Designing an antibody against a DUF1737 protein

The target is a DUF1737 domain-containing protein from Histidinibacterium aquaticum, possibly just one domain of it. The site spans a charged helical surface, neighboring strands and a loop.

Target sequence: MRETPMSRIAEYKVLRTFYASNNTDGQHDRLSKQVNDYIDAGWQPFGALSLAVAGDVVVVTQPIVRYEP

Starting antibody Fv: VH: QVQLQQSGPGLVKPSQTLSLTCGISGDSVTNTDLFWNWLRQSPSRGLEWLGRTDYYKRWLNDYAVSMKSRITINPDTSRNQFSLQLNSVTPEDTAVYYCARAKYKRGHPGYSRIDVWGRGTLVTVSS VL: QSVLTQPPSASGTPGQRVTISCSGSSSNIGAFDVNWYQQVPGKPPKLLIYYDDKRPSGVSDRFSGSKSGTSASLAISGLQSEDEADYYCEAWDEFFLQAVFGGGTKLTVL

Modelled complex:
């Protein structure tokens, strides 16, 4: 049972980033910046990130939410 | 006012390296909310995005698929500029080359918009 | 050859409304915002519309943008002779990991 009685999810969004599978250095910093920019805009990460490889491309997703006031 | 000042040779021989530099006034190449782009334009290919560099804790690059094997974009923080090197040029690389600034969209999963363009440099690749 | 498809030309008479289409795919226009650029002959491109429908300061409200699905549209109302230019759409593509452009539309004011 959720503990937050006044907070409901107002909006749900999936952030994505993409990079080449043979060029991974520093790419998570770019996703971190994206997530931090959303945190500054009132969002929060929701759950763990997911990673998939499609050919030569790595796709990373991070769910984020914004709660009702 | 942000201005971009391009420099570099207008004539390059086939198989050589094309090198261009873009000086920045009114902004910093290390601004973490910006991307620094190179593009080119020719009658046969139209506008093409070549690549970009950006800074957040470290420098990162993105390059167009067609260019990845030949292109390098380098920042120079001491001179507040960024450069383009394109190796092994052919006459098909003849184009007007632009450097450009793009703003990063904060709080959105998409993106940048190119809001400042250099004047363009015609580079002819010919024997 | 361009990843985004635009008509090669468009025309109108002064005072009329003209639209320019830009067709893409789920990996670009379907996933990311569309920017539009105006290029007067002999000059570099200039940002005209960004993030689908927003105008930079200094751009007339005669210019408007919209997007539906994998297609975007630029509208120019109250057409004026100085609107004669080339117009390009642009979006990020998550498959190629790069910005992609339309082939451009040459607008003639008759």
């Amino acid at each position: 049972m959720r503990e937050t009685p006044m907070s409901r999810i107002a909006e749900y969004k999936v952030l994505r980033t993409f990079y080449a599978s043979n060029n991974t250095d520093g790419q998570h910093d770019r996703l971190s910046k994206q997530v931090n920019d959303y945190i500054d805009a009132g969002w929060q990460p929701f759950g763990a990130l997911s990673l998939a490889v499609a050919g030569d491309v790595v796709v990373v997703t991070q769910p984020i939410v914004r709660y009702e006031p | 006012q942000v201005q971009l000042q391009q420099s570099g040779p207008g004539l390059v021989k086939p198989s050589q390296t094309l090198s261009l530099t873009c000086g920045i006034s009114g902004d910093s190449v290390t601004n973490t909310d910006l991307f620094w782009n190179w593009l080119r334009q020719s009658p046969s290919r139209g506008l093409e995005w070549l690549g970009r560099t950006d800074y957040y804790k470290r420098w990162l690059n993105d390059y167009a698929v067609s260019m990845k094997s030949r292109i390098t974009i380098n920042p120079d923080t001491s001179r507040n500029q960024f450069s383009l090197q394109l190796n092994s040029v052919t006459p098909e690389d003849t184009a007007v080359y632009y450097c450009a600034r793009a703003k990063y969209k904060r709080g959105h999963p998409g993106y940048s918009r190119i809001d400042v363009w250099g004047r363009g440099t015609l580079v002819t690749v010919s024997s | 050859q361009s990843v985004l498809t635009q008509p090669p030309s468009a025309s109108g008479t002064p005072g009329q409304r003209v639209t320019i289409s830009c067709s893409g795919s789920s990996s670009n226009i379907g996933a990311f915002d569309v920017n539009w650029y105006q290029q007067v002959p002999g000059k570099p491109p200039k940002l005209l519309i960004y993030y689908d429908d927003k105008r930079p300061s200094g751009v007339s409200d005669r210019f408007s943008g919209s997007k539906s699905g994998t297609s975007a549209s630029l509208a120019i109302s109250g057409l004026q002779s100085e609107d004669e230019a080339d117009y390009y759409c642009e979006a990020w593509d998550e498959f190629f990991l790069q910005a992609v452009f339309g082939g451009g539309t040459k607008l003639t004011v008759l």

All structures, gains, losses and ties here are computed, not measured. H: and L: mark the antibody's heavy and light chains, each numbered sequentially, and unprefixed residues are the target's. The starting design has no reliable pose on the target. Each variant is built from, and compared with, the best design so far.

Problem: Is the H:Y104→A + H:R106→K variant worth pursuing for binding?

Solution: Not for binding; the prediction is about unchanged. Removing a ring and exchanging one positive residue for another in CDR-H3 leaves the pose uncertain, so the start stays.

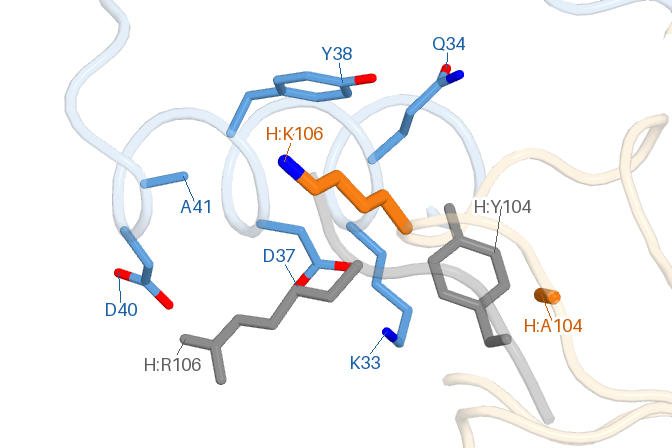
H:R106→K and H:Y104→A are shown with target K33, Q34, D37 and Y38, with old side chains gray, new ones orange and target residues blue. In every panel, a dashed line is a polar contact in that particular model; a bond that most other predictions lack is treated as absent in the text.

Problem: Briefly, H:D33→E + H:Y56→E + H:R58→S + H:L60→Y and binding?

Solution: The set is predicted to impair it and is dropped. CDR-H1 gets a longer acid and CDR-H2 becomes more negative, but no dependable contacts explain the decline.

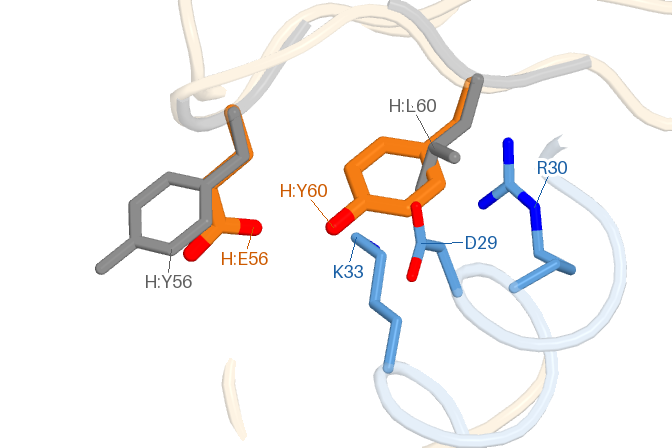
H:L60→Y and H:Y56→E appear with D29, R30 and K33, the old binder overlaid on the new pose.

Problem: Would you keep the H:R58→S + H:L60→G + H:Y104→F + H:G107→S variant or drop it?

Solution: Drop it; predicted binding suffers. CDR-H2 loses two large side chains while CDR-H3 changes modestly. With placement still uncertain, the cause is unclear.

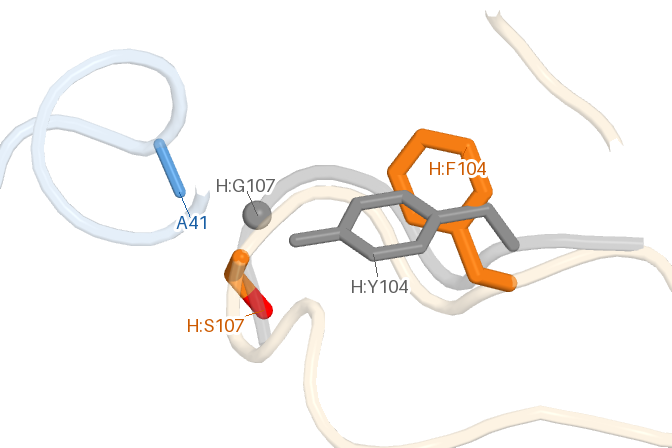
H:G107→S and H:Y104→F appear with A41, the old binder overlaid on the new pose.

Problem: How does H:Y56→R + H:K57→A + L:L97→R look for binding?

Solution: Poor; modelled binding deteriorates, and the start stays. Arginines replace a CDR-H2 ring and a CDR-L3 leucine, and a lysine is trimmed, but no trustworthy pose shows why this hurts.

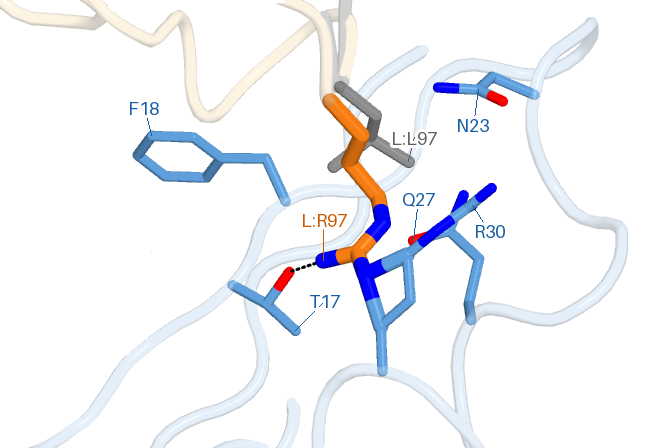
L:L97→R appears with T17, F18, N23, Q27 and R30, the old binder overlaid on the new pose.

Problem: Verdict on H:R58→K + H:Y104→D + L:F95→M?

Solution: Roughly neutral in the prediction, and not kept. CDR-H2 retains its charge, CDR-H3 gains an acid and CDR-L3 loses a ring, without settling the pose.

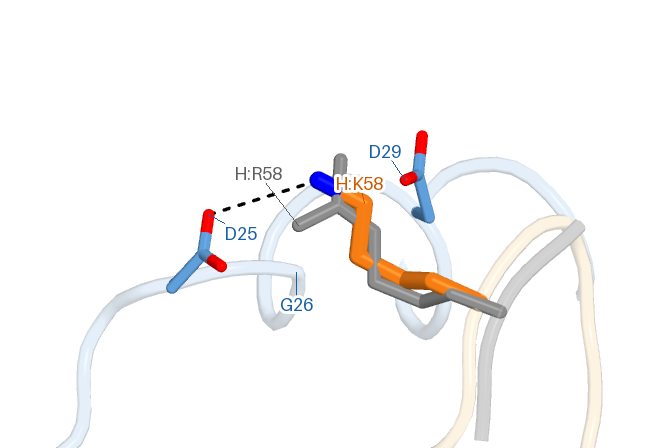
H:R58→K is shown with D25, G26 and D29.

Problem: Is H:L60→S + H:R106→E + H:H108→S + L:A31→S worth pursuing?

Solution: Not for binding, which is computed to be about the same. Contacts now appear, but faintly: H:S60 grazes G26 and R30, H:E106 brushes Y38, H:S108 skims Q34 and L:S31 just reaches R16. These polar residues probably engage too little to help, and the start stays.

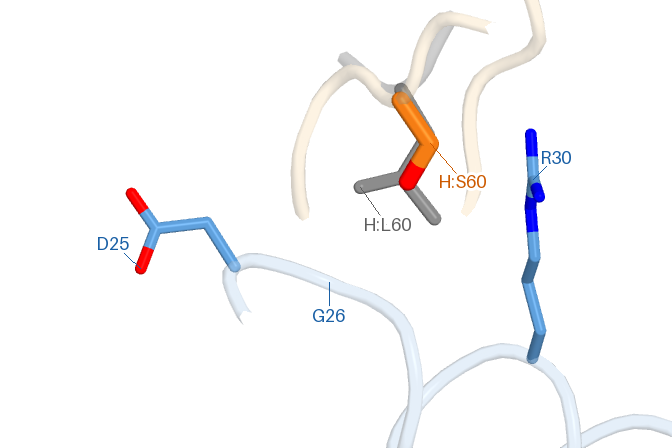
H:L60→S is shown with D25, G26 and R30.

Problem: What does H:R58→Y + L:L97→M do to binding?

Solution: Little or nothing, by prediction. Neither the CDR-H2 ring nor the flexible CDR-L3 methionine finds a definite partner, and neither is kept.

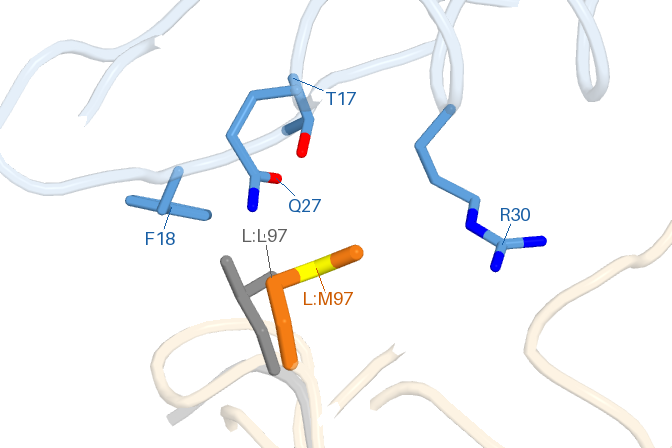
L:L97→M appears with T17, F18, Q27 and R30, the old binder overlaid on the new pose.

Problem: Keep or drop H:L60→F + L:E94→P + L:L97→Q?

Solution: Either way; predicted binding hardly shifts, so the start stays. A ring in CDR-H2 and a stiffer, less acidic CDR-L3 leave the placement unresolved.

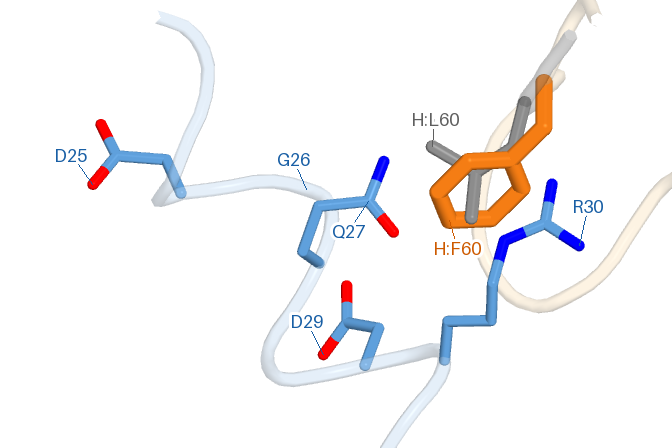
H:L60→F is shown with G26, Q27, D29 and R30.

Problem: How does H:T32→V + H:K57→P + H:L60→F + H:P109→K look?

Solution: Unremarkable, with modelled binding about unchanged. CDR-H1 and CDR-H2 become more hydrophobic and CDR-H3 more positive, yet no credible pose emerges. None of these swaps carries forward.

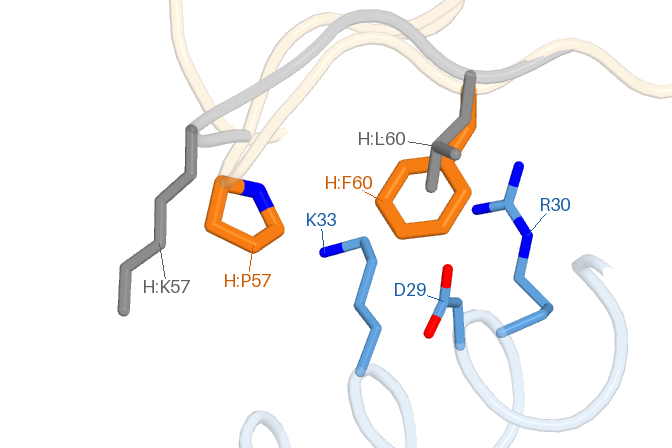
H:L60→F and H:K57→P appear with D29, R30 and K33, the old binder overlaid on the new pose.

Problem: Verdict on H:Y104→R + H:G107→Y?

Solution: Beneficial in the prediction, and this becomes the best design so far. CDR-H3 now has a defined place on the helix. Where glycine offered no side chain, H:Y107 lies against D37, Y38 and A41, and its backbone hydrogen-bonds to Q34. H:R104 packs against K33, although it sits near the like charges of K33 and R30. The ring's broad contact plausibly anchors the loop, but the two swaps share the credit.

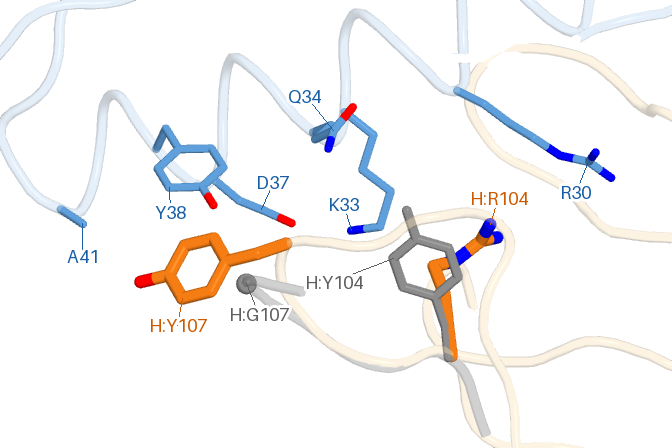
H:G107→Y and H:Y104→R appear with R30, K33, Q34, D37, Y38 and A41, the old binder overlaid on the new pose.

Problem: Is H:D54→Q + H:Y56→E + H:R58→H + H:R106→H worth pursuing?

Solution: No, it is predicted to bind far worse and is discarded. The pose becomes unreliable again. Before the swaps, H:D54 forms a salt bridge with R30, H:Y56 rests on D29 and K33 and hydrogen-bonds to N36, and H:R58 pairs with D25 and D29. H:R106 only grazes D37 and D40. Removing complementary CDR-H2 charges while placing an acid near D29 probably undoes the fit.

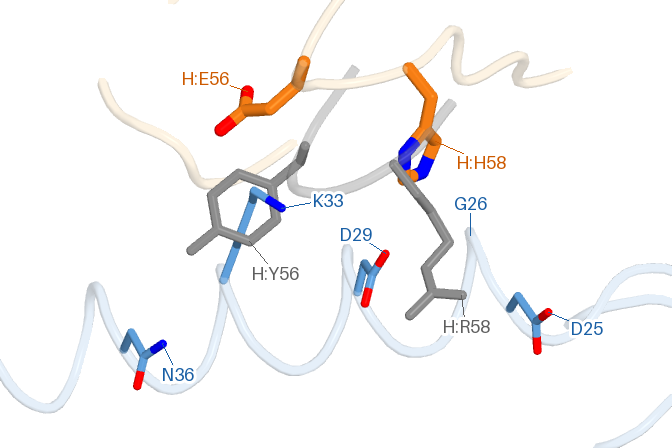
H:Y56→E and H:R58→H are shown with D25, D29, K33 and N36.

Problem: Briefly, H:Y56→F + H:R58→Y + H:P109→R and binding?

Solution: Predicted binding is badly impaired, and the set is dropped. Again the pose is lost. Phenylalanine lacks the hydroxyl that H:Y56 can offer N36, and tyrosine cannot replace the salt bridges of H:R58. In CDR-H3, a long positive side chain replaces a proline nestled against R30 and Q34, possibly repelling R30. Any of these could contribute.

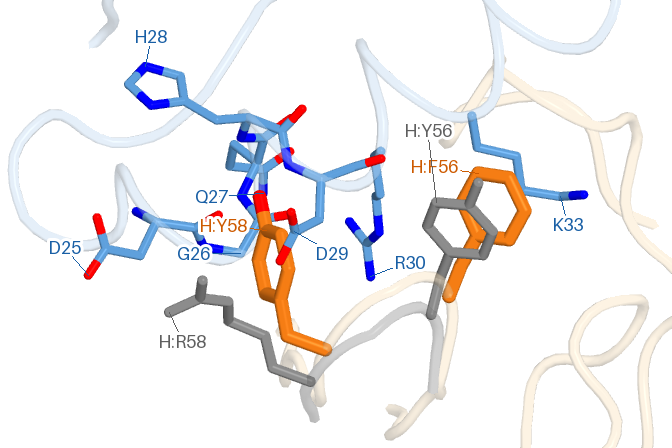
H:R58→Y and H:Y56→F appear with D25, G26, D29 and K33, the variant overlaid on the earlier design's pose.

Problem: Would you keep or drop H:R58→N + H:L60→V + H:P109→S?

Solution: Keep it; predicted binding improves, making this the best design so far. H:N58 trades two salt bridges and some packing for a hydrogen bond to D29. The smaller H:V60 lets go of Q27 but still packs against G26 and R30. H:S109 preserves proline's contacts with R30 and Q34 and adds a hydrogen bond to T17.

Elsewhere, H:T32 hydrogen-bonds to K33, H:R106 settles against D37, and H:R104 exchanges its closeness to R30 for a salt bridge with D37. Better seating of the loops may outweigh the lost salt bridges, which evidently are not indispensable.

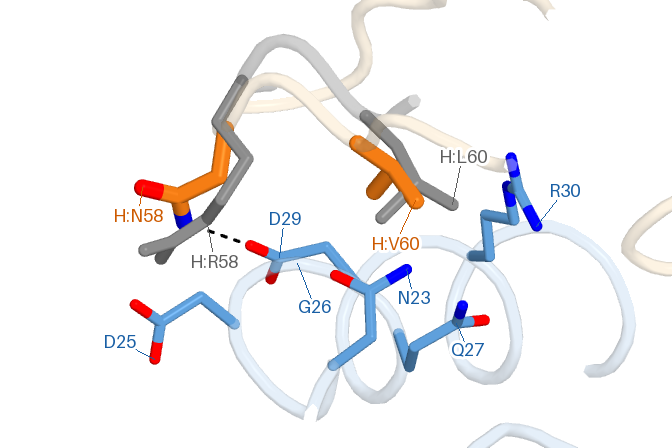
H:L60→V and H:R58→N are shown with D25, G26, Q27, D29 and R30.

Problem: How does H:R104→F + H:R106→F + H:S109→P + H:R113→G look for binding?

Solution: Poor; computed binding deteriorates, so it is not kept. H:F104 only brushes D37, giving up the salt bridge and the packing on K33. The restored H:P109 makes no lasting contact, and position H:113 makes none before or after. H:F106 adds packing on Y38, but H:Y107 slips off D37 and A41, and H:T32 loses its bond to K33. Extra hydrophobic surface seems a poor substitute for these polar pairings.

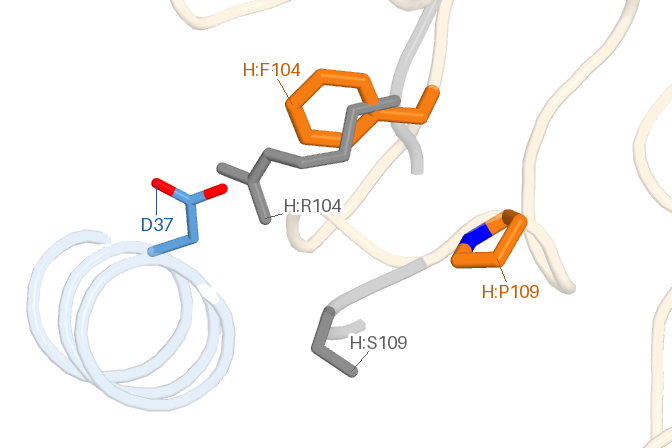
H:S109→P and H:R104→F appear with D37, the old binder overlaid on the new pose.

Problem: Verdict on H:N58→R + H:G110→L + L:A31→E + L:E94→N?

Solution: Beneficial by prediction, and all four carry into the new best design so far. H:R58 recovers its salt bridges to D25 and D29 and its packing on G26. Two positions without stable contacts now reach the strands: H:L110 packs against F18, and L:E31, in CDR-L1, pairs with R16. L:N94 touches F18 as the glutamate did.

In addition, L:F32 meets F18, L:L97 meets V57 and H:S109 hydrogen-bonds to Q34. Matched charges and better burial of F18 likely help, though no swap is isolated.

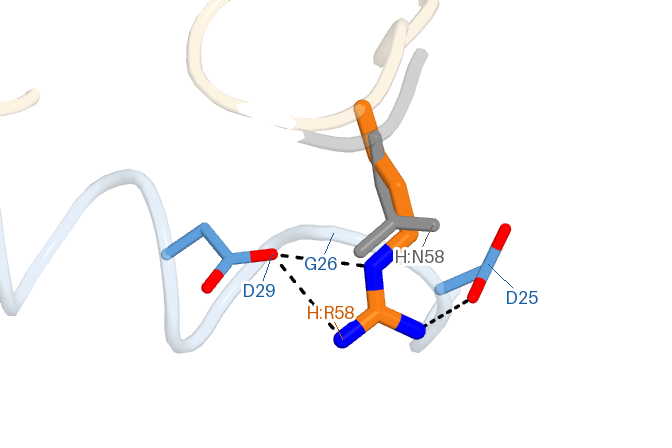
H:N58→R is shown with D25, G26 and D29.

Problem: Is H:R58→I + H:V60→H + H:Y107→N + L:F32→V worth pursuing?

Solution: No, it is expected to bind far worse and is discarded. H:I58 touches G26 but cannot pair with the aspartates. H:N107 keeps the backbone bond to Q34 and contact with Y38, but loses D37 and A41. L:V32 no longer holds F18. The links from H:T32 to K33, H:N61 to N23 and H:R104 to D37 also disappear. H:H60 gains a hydrogen bond to the G26 backbone and H:L110 reaches R30, apparently too little to offset such widespread losses.

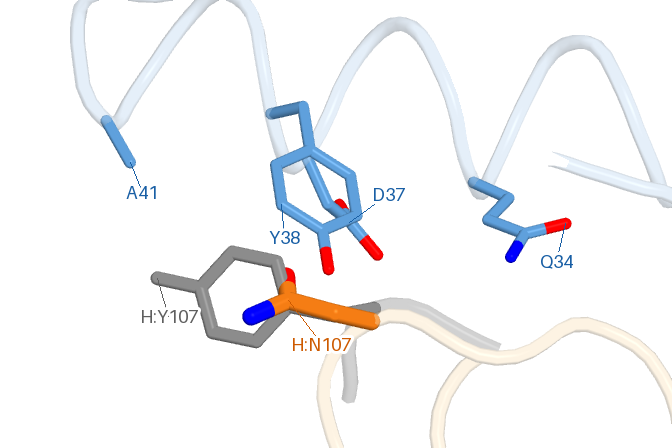
H:Y107→N is shown with Q34, D37, Y38 and A41.

The best design overall carries H:L60→V + H:Y104→R + H:G107→Y + H:P109→S + H:G110→L + L:A31→E + L:E94→N, with H:R58 back as it began. Its predicted binding is far better than the start's, and its interface is modelled with moderate confidence.

Final sequence: VH: QVQLQQSGPGLVKPSQTLSLTCGISGDSVTNTDLFWNWLRQSPSRGLEWLGRTDYYKRWVNDYAVSMKSRITINPDTSRNQFSLQLNSVTPEDTAVYYCARAKRKRYHSLYSRIDVWGRGTLVTVSS VL: QSVLTQPPSASGTPGQRVTISCSGSSSNIGEFDVNWYQQVPGKPPKLLIYYDDKRPSGVSDRFSGSKSGTSASLAISGLQSEDEADYYCEAWDNFFLQAVFGGGTKLTVL

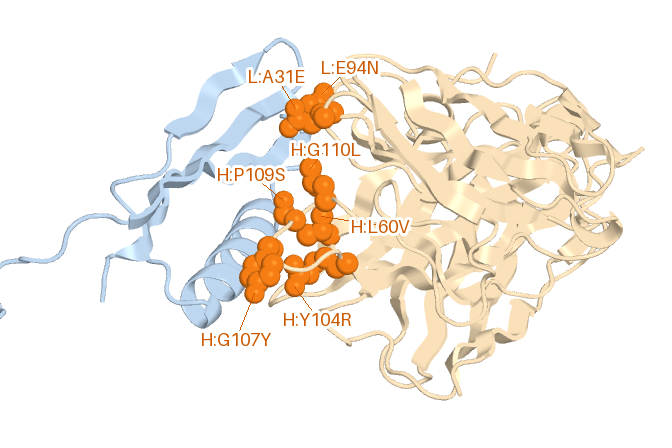
The whole final complex shows the target in pale blue and the binder in pale orange, with side chains that differ from the start as orange spheres.

What does this target want? Because swaps always come in groups, each preference is an inference. The predictions favor complementary charges: acids at H:54 and framework position H:62 for R30, at H:33 for K33 and at L:31 for R16, with arginine at H:104 for D37. D25 and D29 suit arginine at H:58, although a hydrogen-bonding asparagine is tolerated.

They also favor tyrosines at H:56 and H:107 against the helix, a compact valine at H:60 and a small hydrogen-bonding serine at H:109. On the strands, hydrophobic H:L110, L:F32 and L:L97 surround F18, with L:L97 extending to Y19, A20 and V57.

The predictions argue against stripping several charge pairs at once, trading them for hydrophobic bulk, or shrinking the rings at H:107 and L:32. Replacing H:Y56 also looks risky, since every variant that does so is predicted to bind worse.